Side-chain recognition between a minibinder and ClpS

The target was the ATP-dependent Clp protease adapter protein ClpS from Phycisphaerales, and the binder was a helical protein of 93 residues.

Target sequence: MVTAAPRSKTDTRNRTKQPRLWHVILLDDDHHTYEYVIEMMMLVFAHSIERGFEIAETVDSEGRAICLTTHLELAELKREQMTSLGPDPRMEESAGPMTVLLEPADDGDDA

Starting binder sequence: PLKQYAAEFLMLIAAMIAEAKAELKALGEEVDDDEDEIEEVDPEDFENFKGTNPLYQLFRSQKGNPASLKRELKALRKMYRRMKKKYEAEQAQ

Folding the sequences together gives this model.
């Protein structure tokens, strides 16, 4: 917590590194359903049902979709939460979770 | 590609639309029925969704705020039309 405004001198040492943002990306597969993806978006990300449907459509049509762009620690937590949902119980052939990737977004530096 | 049980999914969306409309009417709001080309949901299917479907339960967890219900109804109608169009395109192939 930074309620004491401690960043004056210590932050000078840290300004050579910029915070990095990461995309949490959901990949297409044929062992999970639209309903499964929408449920994931609402449970893990608190997205609206409409946003969850749009993400499912994007996964289906483009092979992948960005679910959230955030700092690495939260992105890692979201990936763990998503993979913890496991197989789609609607599908006998579903043996495990969907694949989730973390990719660097613009890292705040001029590319 | 993601699996889509389109007939079942369309019926689920229709049930959520019917619920949103009923809640708005119970709150004294006017509901536009003329633009709905949405199939009627059998009472037995509707009761099953209400009791067991995880997506339906997530939808119902929201409070009965008229403004949010109107936004949700508009979104659900859009979802229905998109999924129905996709279903019909697949049937034509």
């Amino acid at each position: 917590m930074v309620t004491a405004a401690p960043r004056s001198k210590t932050d000078t040492r840290n300004r050579t590194k910029q915070p990095r943002l990461w995309h949490v990306i959901l990949l297409d597969d044929d062992h999970h359903t639209y309903e499964y993806v929408i449920e994931m978006m609402m449970l893990v990300f608190a997205h609206s049902i409409e946003r969850g449907f749009e993400i499912a459509e994007t996964v289906d049509s483009e092979g992948r979709a960005i679910c959230l762009t955030t700092h690495l620690e939260l992105a890692e937590l979201k990936r763990e939460q998503m993979t913890s949902l496991g197989p789609d119980p609607r599908m006998e052939e579903s043996a495990g979770p969907m694949t989730v990737l973390l990719e660097p977004a613009d890292d705040g530096d001029d590319a | 590609p993601l699996k889509q049980y389109a007939a079942e999914f369309l019926m689920l969306i229709a049930a959520m639309i019917a619920e949103a409309k009923a809640e708005l009417k119970a709150l004294g709001e006017e509901v536009d029925d003329d633009e709905d080309e949405i199939e009627e949901v059998d009472p037995e299917d509707f009761e099953n969704f209400k009791g067991t479907n995880p997506l339906y339960q997530l939808f119902r967890s929201q409070k009965g705020n008229p403004a949010s219900l109107k936004r949700e109804l508009k979104a659900l109608r859009k979802m229905y039309r998109r999924m129905k169009k996709k279903y019909e395109a697949e049937q034509a192939q």

The site comprised a loop carrying D28, D29, D30, H32 and T33, a helical surface including Y34, I38, M42, I49 and F53, and nearby R90 and M91. Acidic residues, among them E35, E39, E50, E57 and D60, bordered the hydrophobic surface. The binder laid its N-terminal segment along the target loop and set helices 1, 3 and 4 against the target's helices.

All structures and binding outcomes described here were predicted computationally, not measured. Each step made substitutions in the best binder so far, called the reference, and was compared with it.

1. L12R + M79I scored level with the reference, the starting design. In helix 1, L12 had only grazed target E35; arginine formed a salt bridge with it but also approached the like charge of target R90. In helix 4, I79 kept methionine's contacts with target I49 and F53 and added E50. Gains and losses may have cancelled, and neither substitution was kept.

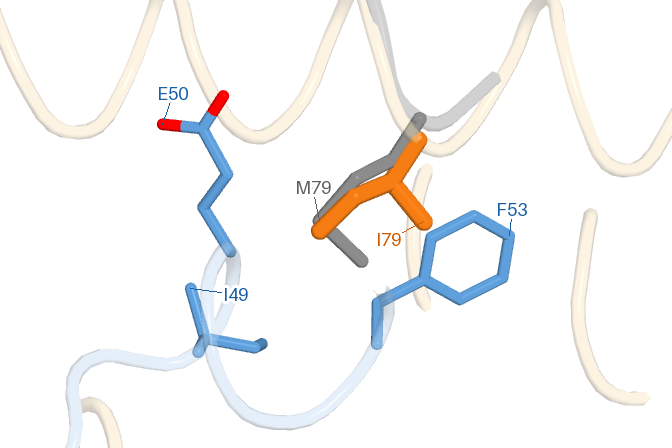
M79I beside target I49, E50 and F53, with the old side chain gray, the new one orange and target residues blue. Here and below, any dashes link polar atoms that lie close in one sampled model; the text follows the consensus of the predictions, so the two can differ.

2. F9W + L12D scored far below the reference. Tryptophan in helix 1 touched the same target residues as phenylalanine: Y34, E35 and I38. Aspartate at position 12, however, put a negative charge near target E35. Repulsion was a plausible cause, although a cost from the larger ring could not be excluded.

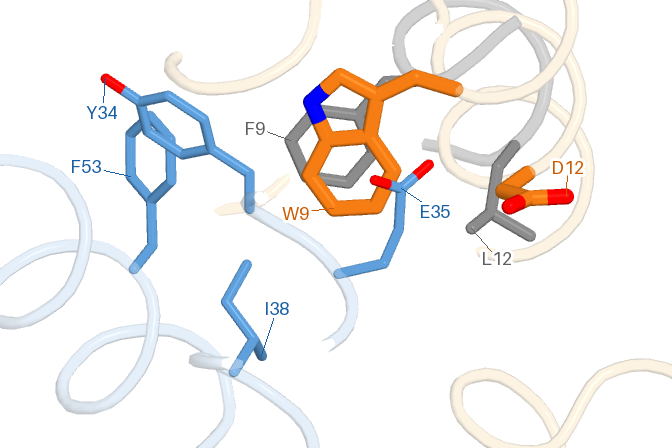
F9W and L12D with target Y34, E35, I38 and F53.

3. Y5L + F59M left the standing essentially unchanged and was not adopted. Leucine in the N-terminal segment rested on target T33, as tyrosine had. In helix 3, F59 had scarcely reached target M42, whereas methionine met target I49. Against that gain, binder L76 lost I49, and binder K3 lost its backbone hydrogen bond with target Y34.

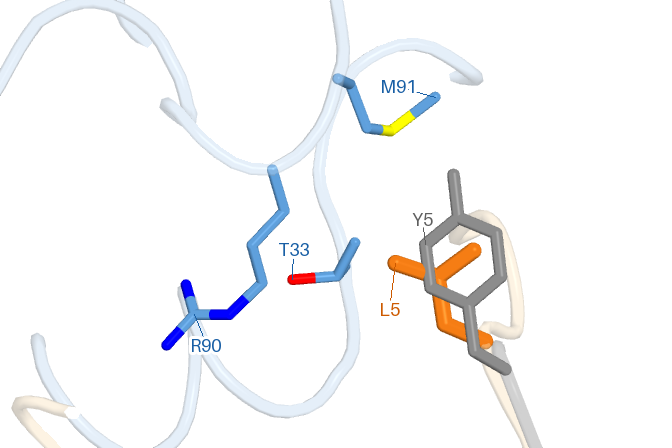
Y5L near target T33, R90 and M91.

4. E72D + L76D scored below the reference. Both original helix 4 residues had lain against target I49. Both aspartates gave up that contact and sat near target E50, whose salt bridge with binder K78 disappeared. Trading hydrophobic contact for carboxylates beside an acidic residue probably accounted for the decline.

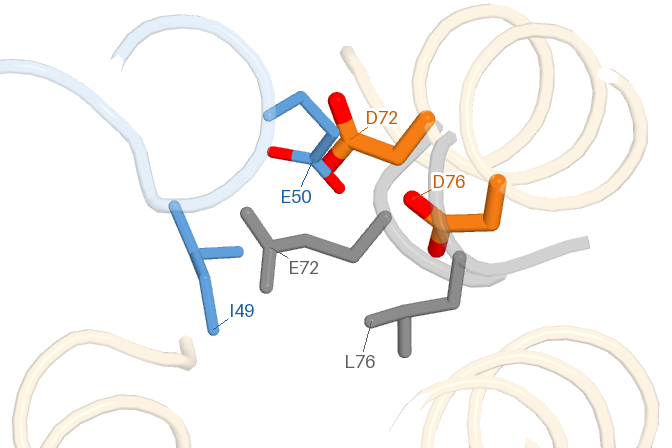
E72D and L76D next to target I49 and E50.

5. With K3Q + L76A, the design scored far below the reference. Glutamine preserved the backbone hydrogen bonds to target H32 and Y34 and the contact with M91, but lost lysine's contact with D30. Alanine no longer reached target I49. Either the missing positive charge near the acidic loop or the reduced hydrophobic cover could have been responsible.

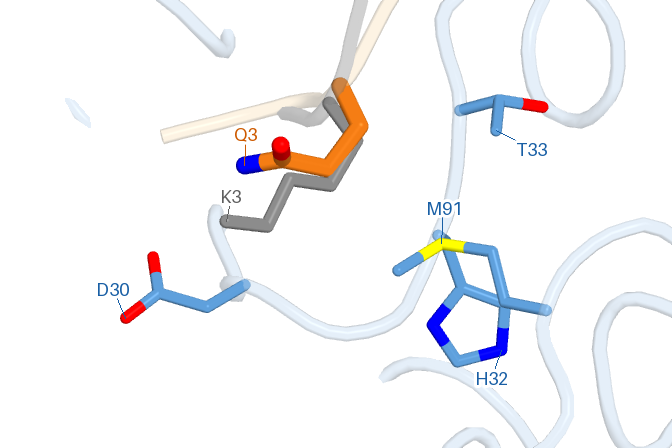
K3Q among target D30, H32, T33 and M91.

6. K78R + R82K scored about the same as the reference, which stayed in place. In helix 4, position 78 kept its salt bridge with target E50, while position 82 still lay on target F53 and paired with E57. Both residues remained long and positively charged, which appeared sufficient to preserve these interactions.

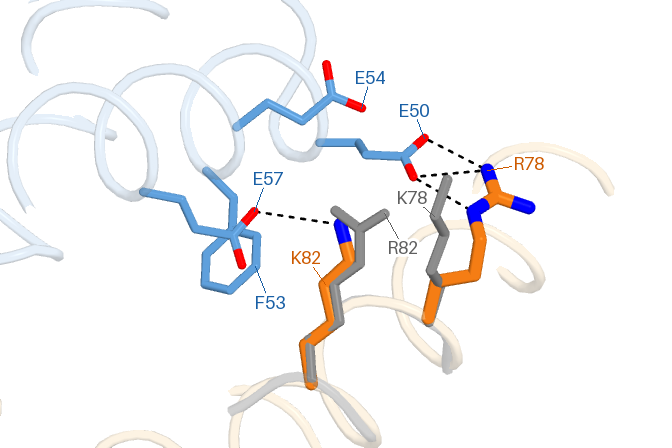
K78R and R82K opposite target E50, F53, E54 and E57.

7. The pair P1R + M16I scored below the reference. The terminal proline had only brushed target D28, D29, D30 and D60; arginine made a backbone hydrogen bond with D29 but no salt bridge. In helix 1, isoleucine lost methionine's contact with target I49, suggesting that the shorter, branched side chain lacked the necessary reach.

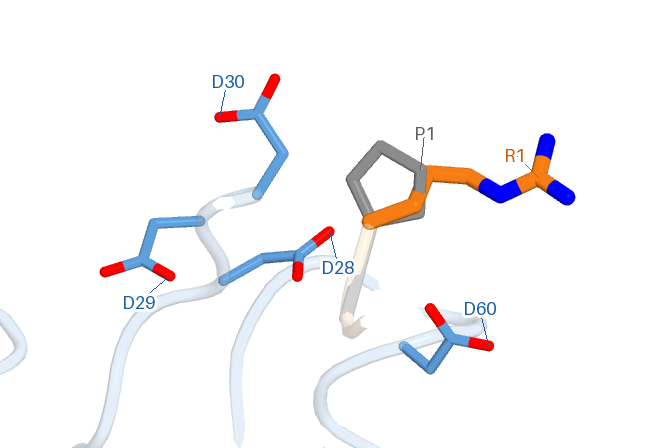
P1R by target D28, D29, D30 and D60.

8. Q4M + L58R also scored below the reference. Binder Q4 had rested on target Y34, which methionine hardly touched. In helix 3, L58 had contacted target E39, M42 and L43, and arginine retained only the last two. Its charge thus gained no acidic partner and lay beside nonpolar side chains, a probable disadvantage.

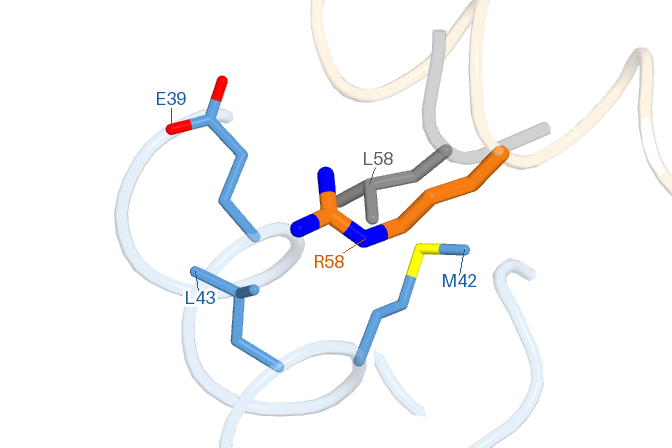
L58R facing target E39, M42 and L43.

9. For L58V + L76F, the design scored below the reference. Valine held target M42 but lost E39 and L43, while phenylalanine met target I49 as leucine had. The smaller footprint at position 58 or an awkward fit of the ring at 76 might have mattered; the pair did not separate these possibilities.

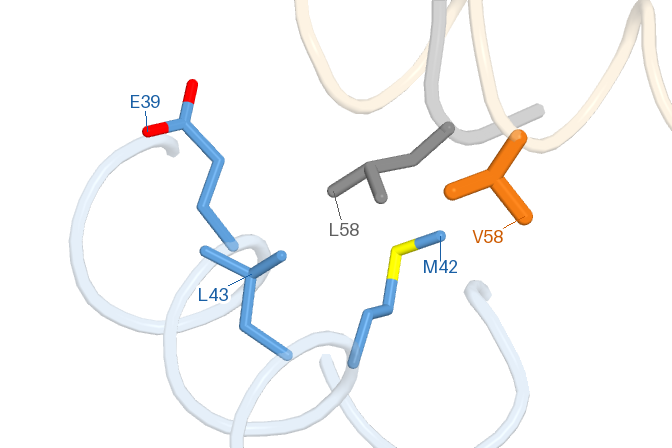
L58V with target E39, M42 and L43.

10. P54S + F59W scored above the reference and replaced it. In helix 3, proline had simply lain against target E39, whereas serine hydrogen-bonded to both E39 and R90, as suits a hydroxyl that can donate and accept. Tryptophan reached target I49, which F59 had not. Either could have contributed, although methionine had also reached I49 in step 3 without a net gain.

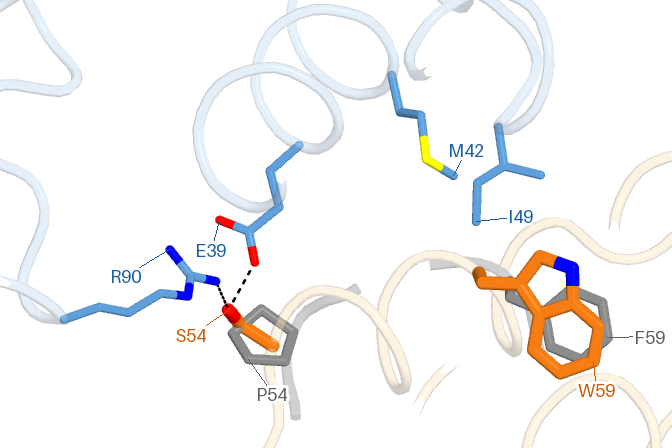
P54S and F59W with target E39, M42, I49 and R90.

11. M16R + R82K scored far below the new reference. Arginine at position 16 made no lasting target contact, and both this position and binder L76 lost target I49. K82 preserved the interactions with target F53 and E57. Since R82K had been tolerated in step 6, the disruption of hydrophobic contacts by M16R was the likelier cause.

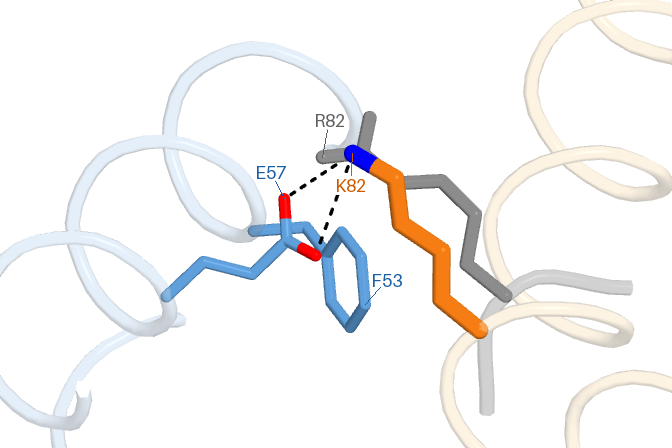
R82K against target F53 and E57.

12. L58V + K78R scored above the reference and was carried forward. Unlike in step 9, valine retained target E39, M42 and L43, and arginine maintained the salt bridge with target E50. Binder W59 gained contact with target M42, and binder N53 hydrogen-bonded to target E35, although binder K86 lost its bridge to target D60. Each substitution had appeared earlier in a pair that brought no gain, so the benefit may have depended on context, perhaps valine leaving room for the neighboring tryptophan.

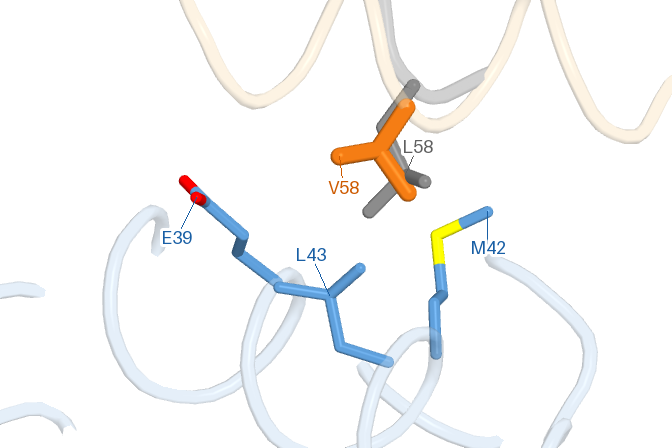
L58V alongside target E39, M42 and L43.

13. With K3Y + A75Y, the binder scored far below the reference. Y3 kept the backbone hydrogen bonds to target H32 and Y34 and the contacts with T33 and M91. In helix 4, Y75 touched target E50 as alanine had. These contacts did not explain the drop, though lost charge or added bulk might have. Elsewhere, the links from binder N53 to target E35 and from binder K86 to target E57 broke.

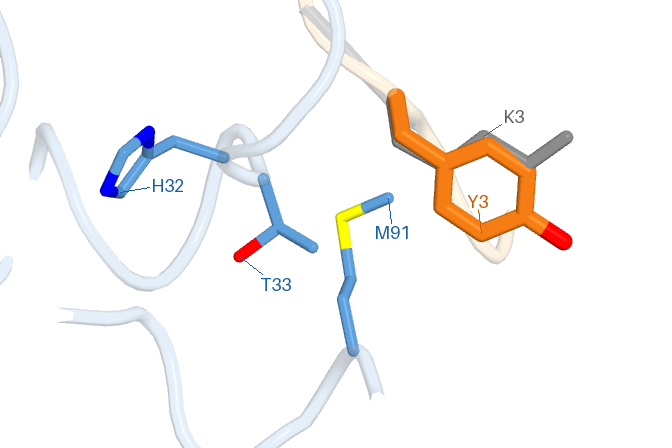
K3Y near target H32, T33 and M91.

14. Y5L + L76E scored far below the reference as well. Leucine at position 5 kept target T33 and exchanged M91 for E35 and R90. Glutamate at 76 abandoned target I49 and brought a like charge toward E50. The tolerance of Y5L in step 3 and the decline with an aspartate at 76 in step 4 both pointed to the glutamate.

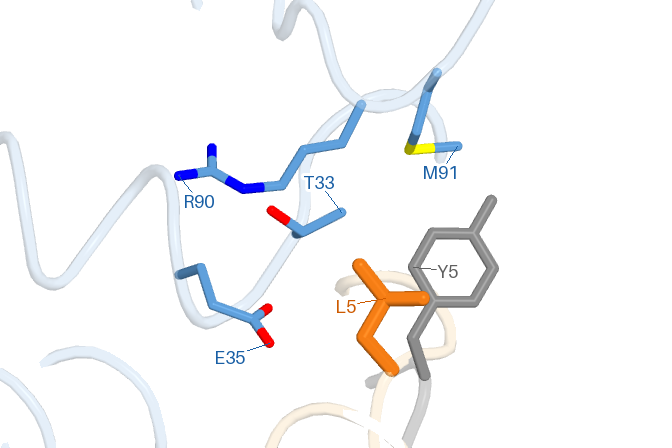
Y5L with target T33, E35, R90 and M91.

15. The combination F9S + R78E scored far below the reference. Binder F9 had covered target E35, I38 and F53, whereas serine only skimmed E35. Reversing the charge at position 78 removed the salt bridge with target E50. A hydrophobic anchor and an ion pair were lost together, so their separate costs remained unknown.

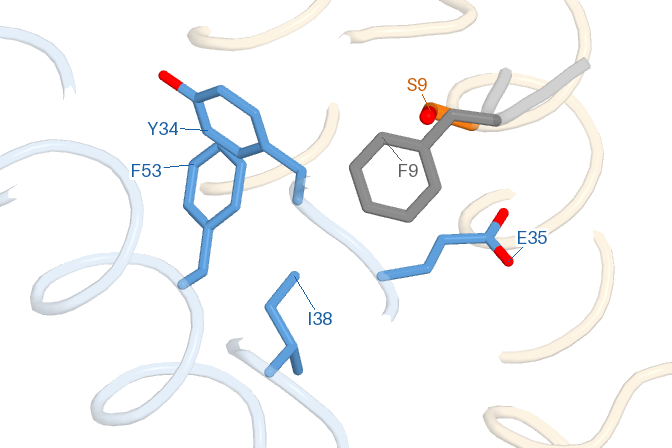
F9S opposite target Y34, E35, I38 and F53.

16. K25R + W59F scored below the reference. Neither lysine nor arginine at position 25, in helix 1, engaged the target steadily. Phenylalanine at 59 made only marginal contact with target M42 and I49, both of which tryptophan had covered. This suggested that the larger ring was needed to span the two.

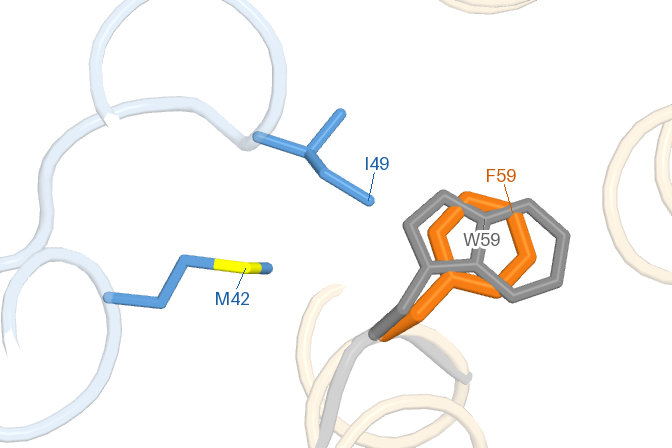
W59F between target M42 and I49.

17. With M79L + K86H, the design again scored below the reference. In helix 4, leucine kept target I49 and F53 but lost E50. Histidine, shorter than lysine and mostly uncharged, lost the salt bridge with target E57 and found no other partner. Binder M83 also left target Y34, so a general loosening of this helix was plausible.

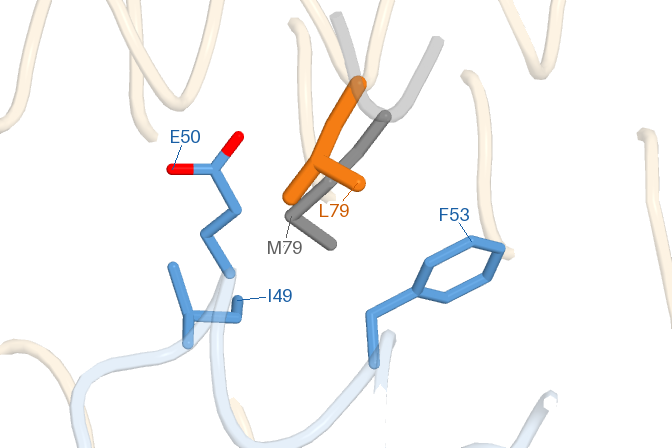
M79L beside target I49, E50 and F53.

18. Q4K + R82K scored on a par with the reference and was not kept. K4 stayed on target Y34 and added a salt bridge with D60, while K82 again preserved the interactions with target F53 and E57. The extra ion pair brought no evident benefit, possibly because it barely repaid the cost of displacing water from the charges.

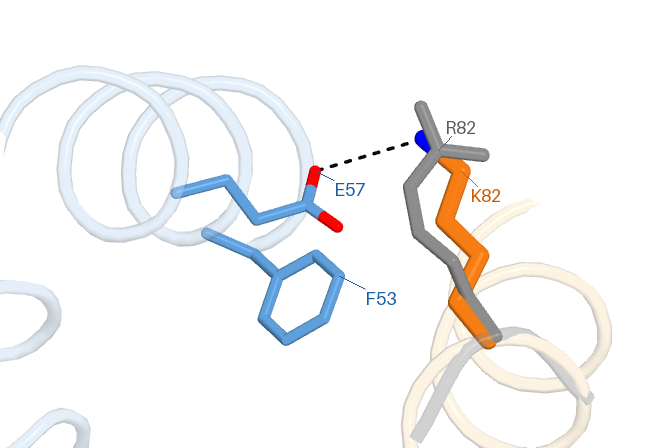
R82K with target F53 and E57.

The best design was the product of step 12, carrying P54S + L58V + F59W + K78R. It scored above the starting design, and its interface was predicted with confidence.

Final binder sequence: PLKQYAAEFLMLIAAMIAEAKAELKALGEEVDDDEDEIEEVDPEDFENFKGTNSLYQVWRSQKGNPASLKRELKALRRMYRRMKKKYEAEQAQ

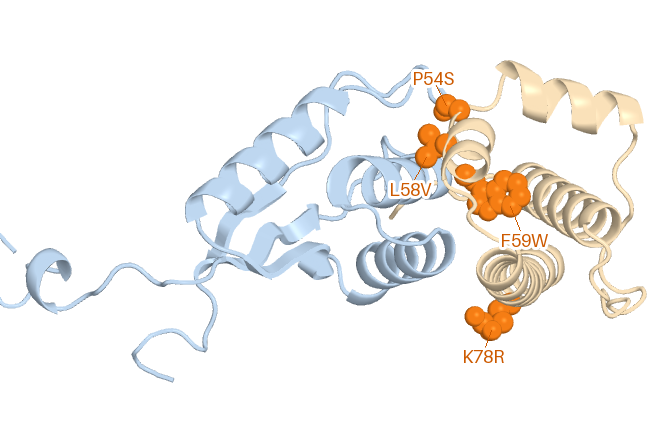
The final complex, with the target pale blue, the binder pale orange and side chains that differ from the start as orange spheres.

The predictions favored a binder that combined backbone pairing, hydrophobic cover and positive charge at the rim. Binder L2, never varied, nestled among target H32, Y34, V37, A56, V59 and D60, while the backbone of L2 and K3 hydrogen-bonded to the target. Both pairs that replaced K3 scored far lower, although neither isolated it. The favored hydrophobic cover came from binder F9 on target I38 and F53, binder M16, W59, L76 and M79 around target I49, and binder V58 and W59 on target M42, with the smaller valine preferred only in a design that also carried tryptophan.

At the rim, the models favored a hydroxyl at binder position 54 between target E39 and R90, and long basic side chains at 78, 82 and 86 facing target E50 and E57. They argued against acidic residues at binder positions 12, 76 and 78, arginine at 16 or 58, and smaller side chains at 9, 16, 59 or 76. Because substitutions came in pairs, these preferences remained inferences, and an added salt bridge did not by itself ensure better predicted binding.